# Exploring a nanobody interface with a molybdopterin synthase subunit

The target was the molybdopterin synthase sulfur carrier subunit from Chloroflexota.

Target sequence: MPTLFIPIEMRKLTNGAKSIEVAGITLRDAVSELNGLFPGIQDEIFSGTRIRPGLAAVIDGEQTVEGPRAKLKINSEVHFLKPISGGC

Starting nanobody, numbered sequentially along the chain: QVQLVETGGGSVQAGDSLTLSCAASERSIDIAAMGWYRQVPGKEREPVAALDVDKGESNYADSVEGRFTISRDNAKNTMYLRMSSLKPEDTAVYYCAAAIHRKAHHYAMYWGQGTQVTVSS

Modelled complex:
């Protein structure tokens, strides 16, 4: 099962969880699946069909360019980070 | 390994009520949240209702709010979805899911195998 690592600022939405294993095979499916039990988390990660501006999804150490359609391997680790570049 | 088992699905007429049950296979598991999803053929699985076990808060999809009620029997690790005023558009396979504590601050999601609900007009 892919693992989503929850950034500290979103952990109140997941009852303090630092990581959650999910069944989804794309980033969109994984986040949608999580949002069904922890409402609000999807809007923190996605804006429409894209990753929210100012947030990066890093899959197995590589920032995705495919956004929510990015495929996940069964042992994938996904991190959500705010990019440092740009000063904000 | 934790297994979730749905029961209570079936065929009913529009306007009827139906209650789904979801039981966990093990009594002493630490559940953080539980919920129901449904899938209509040709569409993606969508959330229906969720219960945050720690906060005791319920959330519902707009399409079912006011008609469906999620509840939990804490002693049995059993979740229920009471569906009232059923409509043909509620016809779907209903899945229960749970976020279960595996180790410190780490949860895993588990899914049931699904139960069919069919609502005829």
């Amino acid at each position: 099962m892919p693992t989503l690592f929850i950034p500290i600022e979103m952990r109140k939405l997941t009852n303090g969880a630092k990581s959650i294993e999910v069944a989804g095979i794309t980033l969109r499916d994984a986040v949608s699946e999580l949002n069904g039990l922890f409402p609000g988390i999807q809007d923190e990660i996605f804006s429409g069909t894209r990753i929210r501006p100012g947030l990066a999804a890093v899959i197995d150490g590589e920032q995705t360019v495919e956004g929510p359609r990015a495929k996940l391997k069964i042992n994938s680790e996904v991190h959500f980070l705010k990019p440092i570049s740009g000063g904000c | 390994q934790v297994q979730l088992v749905e029961t209570g699905g079936g065929s009913v007429q529009a306007g009827d009520s139906l209650t789904l049950s979801c039981a966990a296979s093990e009594r002493s598991i630490d559940i953080a949240a539980m919920g129901w999803y449904r899938q209509v053929p040709g569409k993606e699985r969508e959330p229906v209702a969720a219960l945050d076990v720690d906060k005791g808060e319920s959330n519902y999809a707009d399409s079912v709010e006011g008609r469906f009620t999620i509840s939990r029997d804490n002693a049995k690790n059993t979740m229920y979805l009471r569906m009232s005023s059923l409509k043909p558009e509620d016809t779907a396979v209903y899945y229960c899911a749970a976020a279960i504590h595996r180790k410190a601050h780490h949860y895993a999601m588990y899914w049931g195998q699904g139960t069919q609900v069919t609502v005829s007009s």

All structures and binding outcomes here were computed predictions, not measurements.

## Round 1: D54V

D54V was predicted to leave binding about unchanged. In the binder's CDR2, Asp54 had only grazed the target's Asn15, whereas valine packed against it. That closer fit brought no evident benefit alone, so the starting design remained the reference.

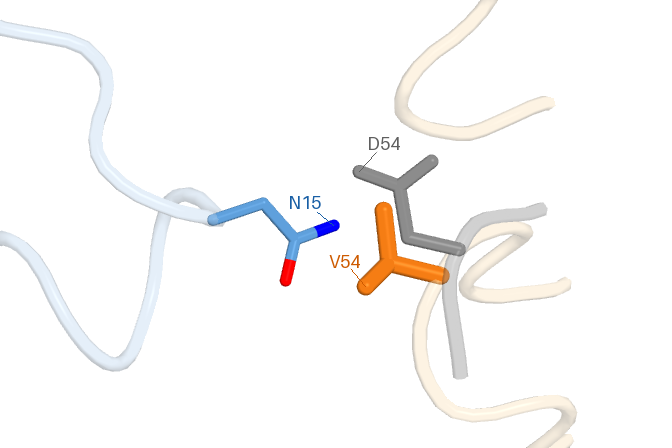
D54V beside the target's Asn15, with the old side chain gray, the new one orange and target residues blue. In every panel, a dashed line is a polar contact in that particular model; a bond that most other predictions lack is treated as absent in the text.

## Round 2: G35P + D54E

The G35P + D54E variant fell far below the reference in predicted binding and was dropped. The binder's Gly35, in CDR1, had lain at the edge of the target's Leu37, and Asp54 near Asn15, but the variant could not be placed reliably on the target. Proline restricts the backbone and may have distorted the nanobody, although neither replacement was tested alone.

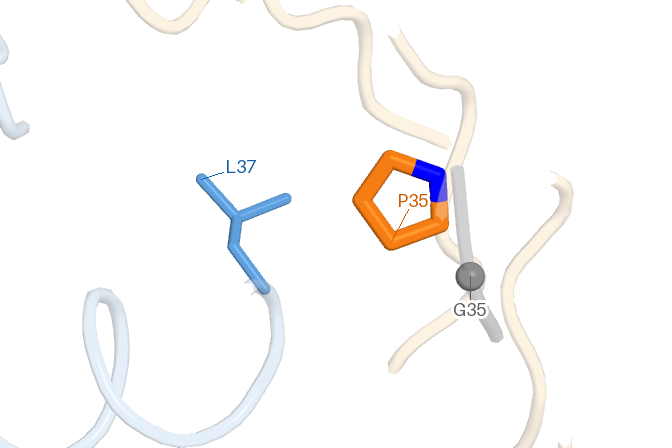
G35P and the target's Leu37.

## Round 3: Y107E

With Y107E in the sequence, expected affinity was much lower, and no convincing binding pose emerged. In CDR3, Tyr107 had packed against the target's Ala17, Ile20 and Phe38 and hydrogen-bonded to the Asn15 backbone, while its own backbone paired with Ser19 and Glu21. Glutamate probably failed by putting a charge where a ring had covered nonpolar surface. Tyrosine stayed.

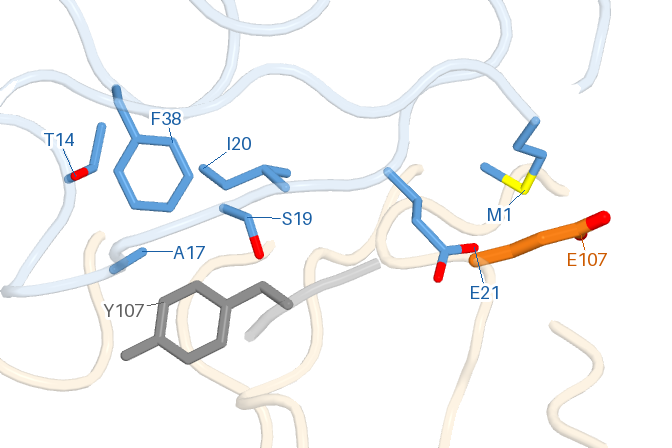
Y107E laid onto the earlier design's pose, with the target's Ala17, Ser19, Ile20, Glu21 and Phe38 among the residues drawn.

## Round 4: D30H + D54V

D30H + D54V was predicted to strengthen binding, and the pair became the reference. Val54 again packed against the target's Asn15, and the binder's Ala32 gained a backbone hydrogen bond to that residue. Since D54V alone had been neutral, D30H evidently mattered, at least alongside valine. Neither residue at position 30 held a steady target contact, so the effect may have come indirectly, through the shape or charge of CDR1.

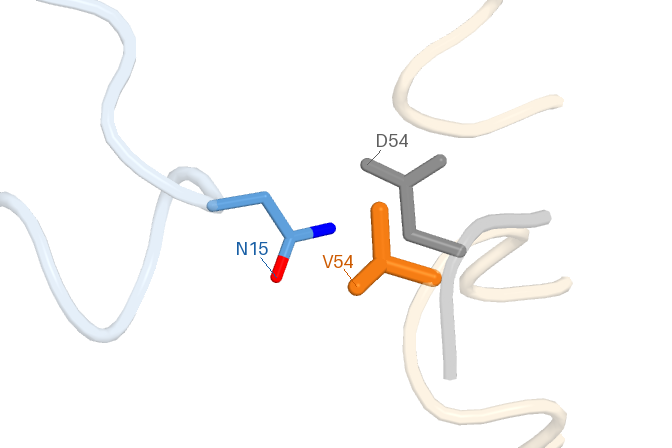
D54V, one of this round's two replacements, with the target's Asn15.

## Round 5: A97I

The A97I variant's modelled binding paralleled that of the reference, so it was not kept. At the base of CDR3, isoleucine packed against the target's Leu37, which alanine had scarcely reached. The binder's Met109 added packing on Ile20 and Leu34, but its Tyr37 lost hold of Leu37, and the Ala32 bond to Asn15 disappeared. The extra bulk seemed to trade one set of contacts for another.

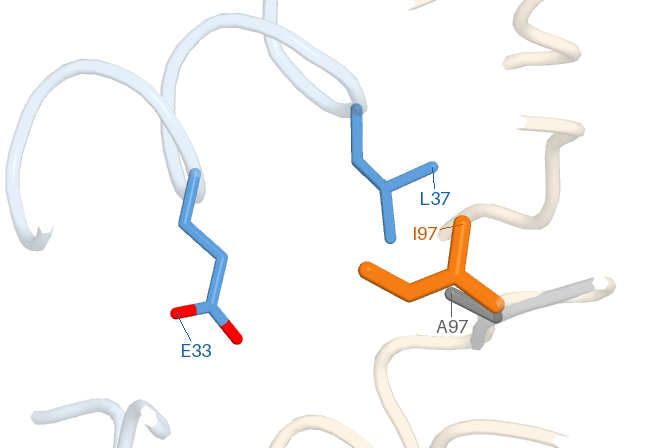
A97I with the target's Glu33 and Leu37.

## Round 6: A108R

Once A108R was introduced, predicted affinity rose, and the variant became the reference. Ala108 in CDR3 had packed only against the target's Glu21, while arginine reached Met1 as well. The binder's Trp111 also recovered a hydrogen bond to Glu33. A long, positive side chain plausibly suited this site by covering more surface beside an acidic residue.

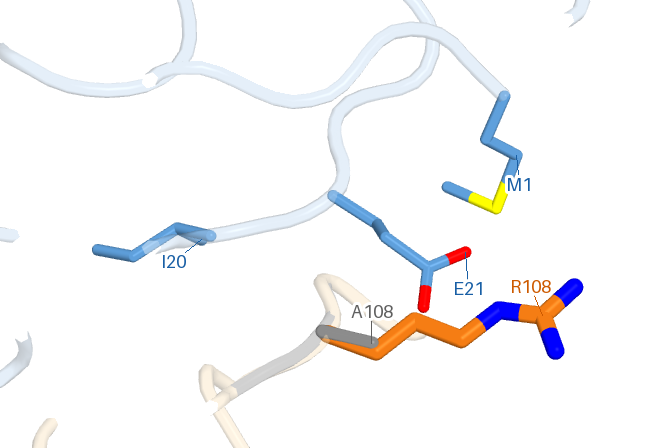
A108R with the target's Met1, Ile20 and Glu21.

## Round 7: D52R + V54Q

D52R + V54Q was expected to make little difference to binding and was not retained. In CDR2, Asp52's hydrogen bond to the target's Asn15 gave way to glancing arginine contacts spread from Lys12 to Pro39, and Gln54 lost valine's packing. The binder's Lys55 also lost hydrogen bonds to Asn15 and the Lys12 backbone. The contacts did not explain why these losses were tolerated.

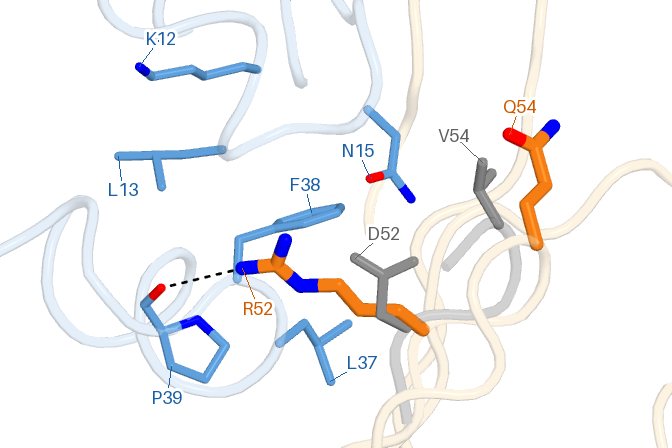
D52R + V54Q with the target's Lys12, Leu13, Asn15, Leu37, Phe38 and Pro39.

## Round 8: H105V

The H105V variant underperformed the reference in predicted binding, so histidine stayed. Both residues at this CDR3 position packed against the target's Lys18 and made a backbone hydrogen bond with it. The Lys55 bond to Asn15 vanished, but it had also done so in round 7 without a penalty. The contacts therefore offered no clear cause.

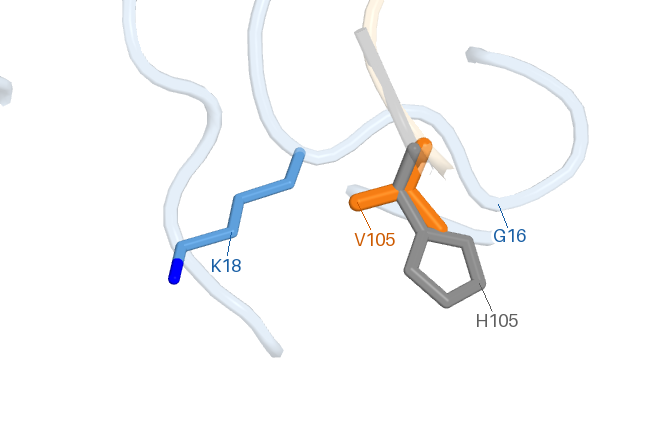
H105V with the target's Gly16 and Lys18.

## Round 9: A32N

With A32N in place, computed affinity was higher, and this design became the reference. In CDR1, Ala32 had packed against the target's Phe38 and bonded to Asn15 through its backbone. Asparagine kept the packing and hydrogen-bonded to both Asn15 and the Thr14 backbone. Its amide, able to donate and accept hydrogen bonds, probably matched this polar edge well enough to outweigh the binder's Ala33 losing contact with Leu37.

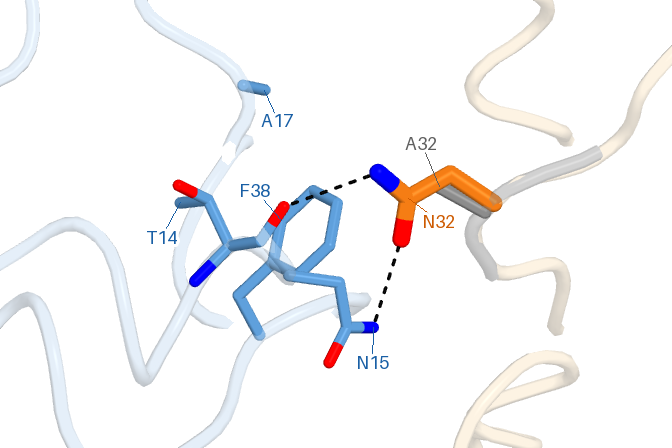
A32N with the target's Thr14, Asn15, Ala17 and Phe38.

## Round 10: D52N + S58T

D52N + S58T left predicted binding about where it was, and the reference stood. Asn52 preserved the hydrogen bond to the target's Asn15, suggesting that it did not require a negative charge. Position 58, also in CDR2, made no steady target contact with either side chain. The binder's Asn32 gained packing on Asn15, while Lys55 lost its bond there.

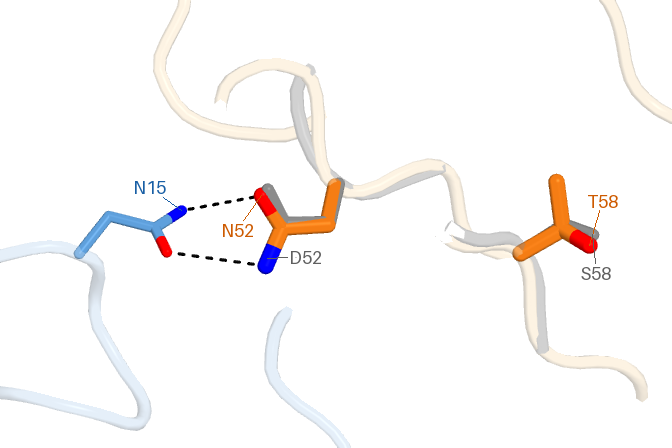
D52N + S58T and the target's Asn15.

## Round 11: A99G

The A99G variant was modelled to bind less well than the reference and was discarded. Ala99 in CDR3 had packed against the target's Phe38, whereas glycine only brushed Leu37. The binder's Trp111 lost its bond to Glu33, though Ala50 gained packing on Pro39. Removing the methyl group probably left a small gap and may have loosened the loop.

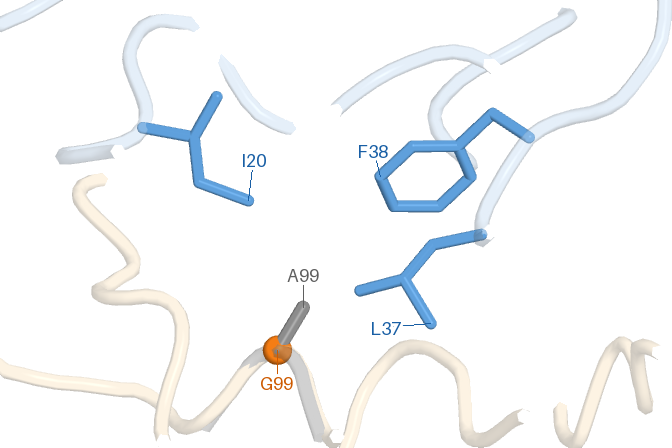
A99G with the target's Ile20, Leu37 and Phe38.

## Round 12: N32W

Once N32W was made, expected affinity fell, so asparagine was retained. Tryptophan still bonded to the target's Thr14 backbone and packed against Phe38, but merely packed on Asn15 instead of hydrogen-bonding to it. The binder's Tyr107 also lost its packing on Ile20. Several contacts appeared elsewhere, yet apparently did not compensate for these losses.

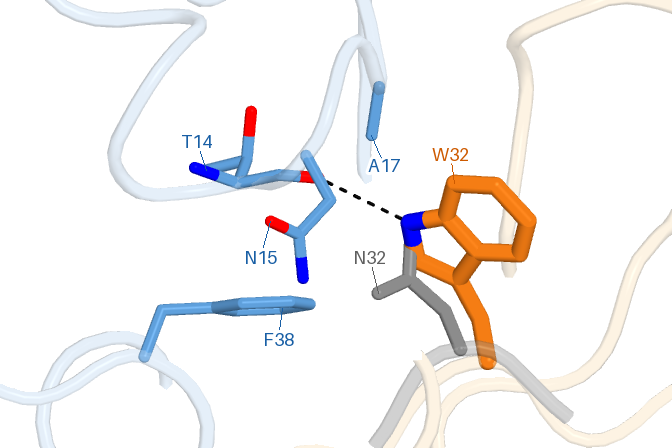
N32W with the target's Thr14, Asn15, Ala17 and Phe38.

## Round 13: M34A

M34A was predicted to have little effect on binding and was not carried forward. Methionine and alanine at this CDR1 position both made only marginal contact with the target's Leu37. This side chain usually points into a nanobody's core, which could explain why the interface was indifferent to its size.

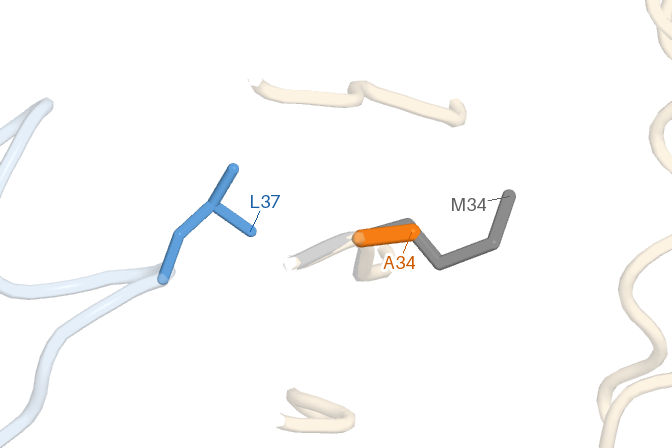
M34A and the target's Leu37.

## Round 14: S28N

The S28N variant roughly matched the reference in computed binding, and serine stayed. Neither residue at this CDR1 position held a steady contact with the target, so exchanging one small polar side chain for another presumably had little to act on.

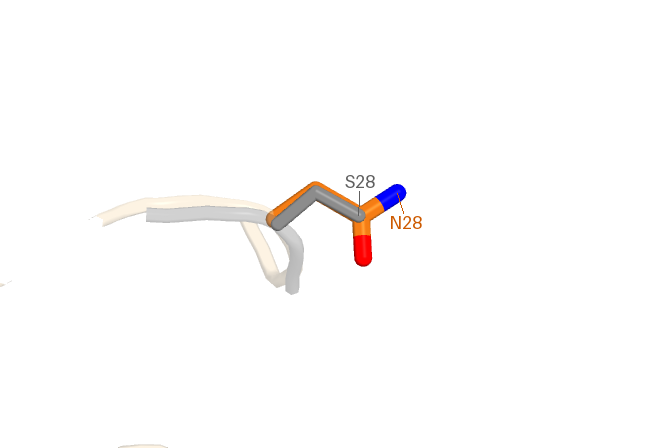
S28N, with no target residue close enough to be drawn.

## Round 15: N32G + N59Y

With N32G + N59Y in the sequence, predicted affinity was lower, and the pair was rejected. Glycine gave up the hydrogen bonds to the target's Thr14 and Asn15 and the packing on Phe38. In CDR2, Tyr59 packed against Pro39 as asparagine had. The losses at position 32 were the likelier cause, but the two replacements were not separated.

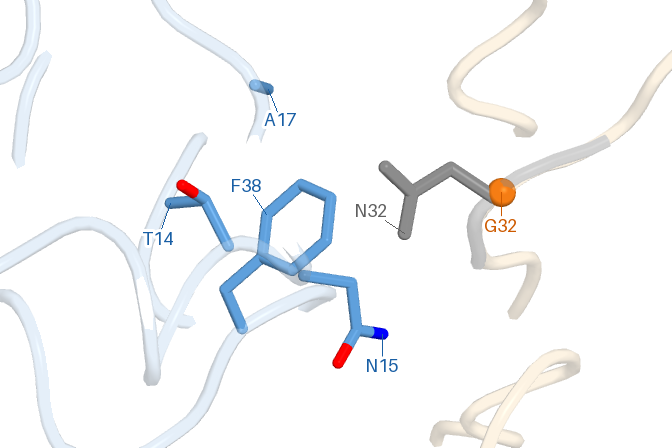
N32G with the target's Thr14, Asn15, Ala17 and Phe38.

## Round 16: N32T + D52E

N32T + D52E was expected to weaken binding and was set aside. Thr32 kept the bond to the target's Asn15 and the packing on Phe38, but missed the Thr14 backbone. Glu52 bonded to Asn15 and packed against it, while the binder's Val54 and Lys55 lost their contacts with that part of the target. Either threonine's shorter reach or crowding by glutamate could have been responsible.

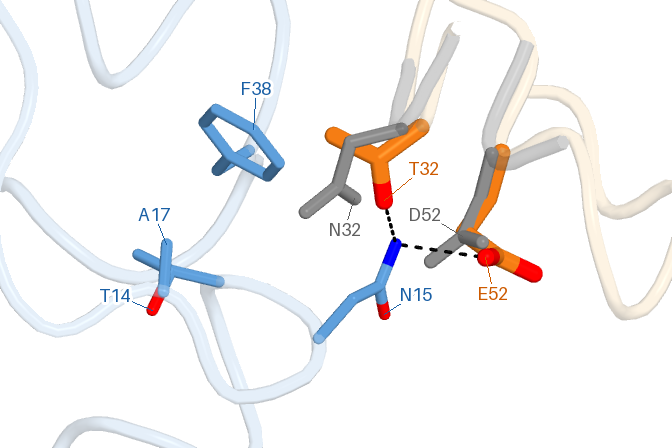
N32T + D52E with the target's Thr14, Asn15, Ala17 and Phe38.

## Round 17: R102I

The R102I variant's predicted binding was on a par with the reference, which was kept. Arg102 in CDR3 had no steady target contact, and isoleucine only skimmed the target's Glu21. The binder's His106 lost its hold on Glu21 but gained packing on Ser19, an apparently even exchange.

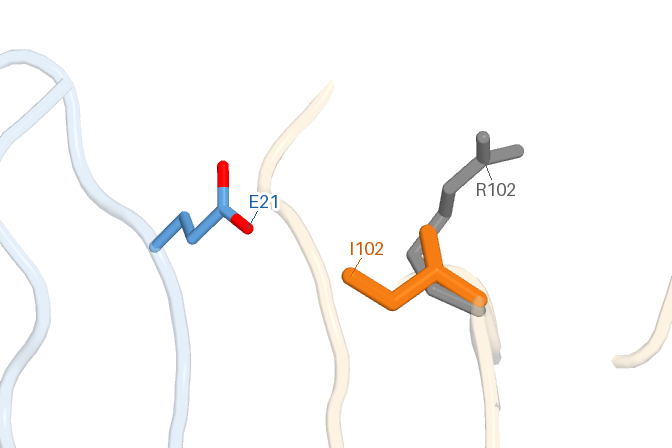
R102I and the target's Glu21.

## The best design and what the target favored

The best design came from round 9 and carried D30H + A32N + D54V + A108R. It was predicted to bind far better than the starting nanobody, with a confidently modelled interface.

Final sequence: QVQLVETGGGSVQAGDSLTLSCAASERSIHINAMGWYRQVPGKEREPVAALDVVKGESNYADSVEGRFTISRDNAKNTMYLRMSSLKPEDTAVYYCAAAIHRKAHHYRMYWGQGTQVTVSS

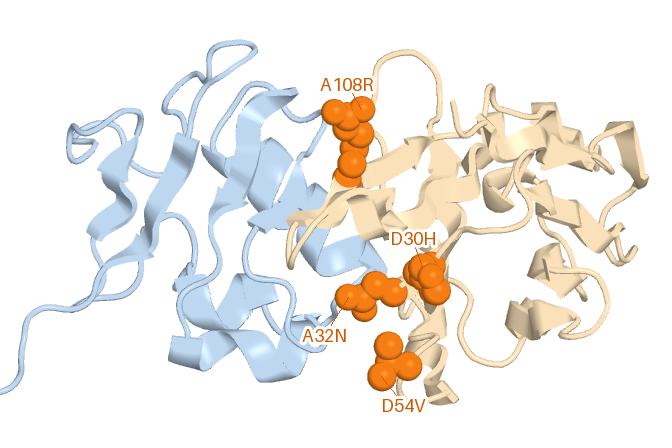
The whole final complex, with the target pale blue, the binder pale orange and side chains that differ from the start as orange spheres.

The predictions favored a CDR3 whose backbone, at binder positions 105, 107 and 109, paired with the target's Lys18, Ser19 and Glu21. Along that stretch they preferred histidine to valine at 105, tyrosine at 107 against Ala17 and Ile20, and a long, positive arginine at 108, which formed a salt bridge with Glu21 in the final model.

Around the target's Asn15, they favored compact hydrogen-bonding groups. Asparagine at binder position 32 was the only residue tried there that bonded to both Thr14 and Asn15. Position 52 tolerated several polar side chains in paired replacements, and His30 helped in the company of Val54.

The target's Leu37 and Phe38 were covered by nonpolar groups, including the binder's Ala33, Ala50, Ala99 and Met109. The binder's Tyr37, Glu44 and Trp111 added contacts with the target's helix from Arg28 to Leu37. Of these residues, only Ala99 was tested, and its methyl group appeared worth keeping.

The predictions argued most strongly against glutamate at binder position 107 and the G35P + D54E pair, and also against glycine at 99 and tryptophan at 32. Extra bulk at 97 and the replacements at 28, 34 and 102 offered no predicted gain.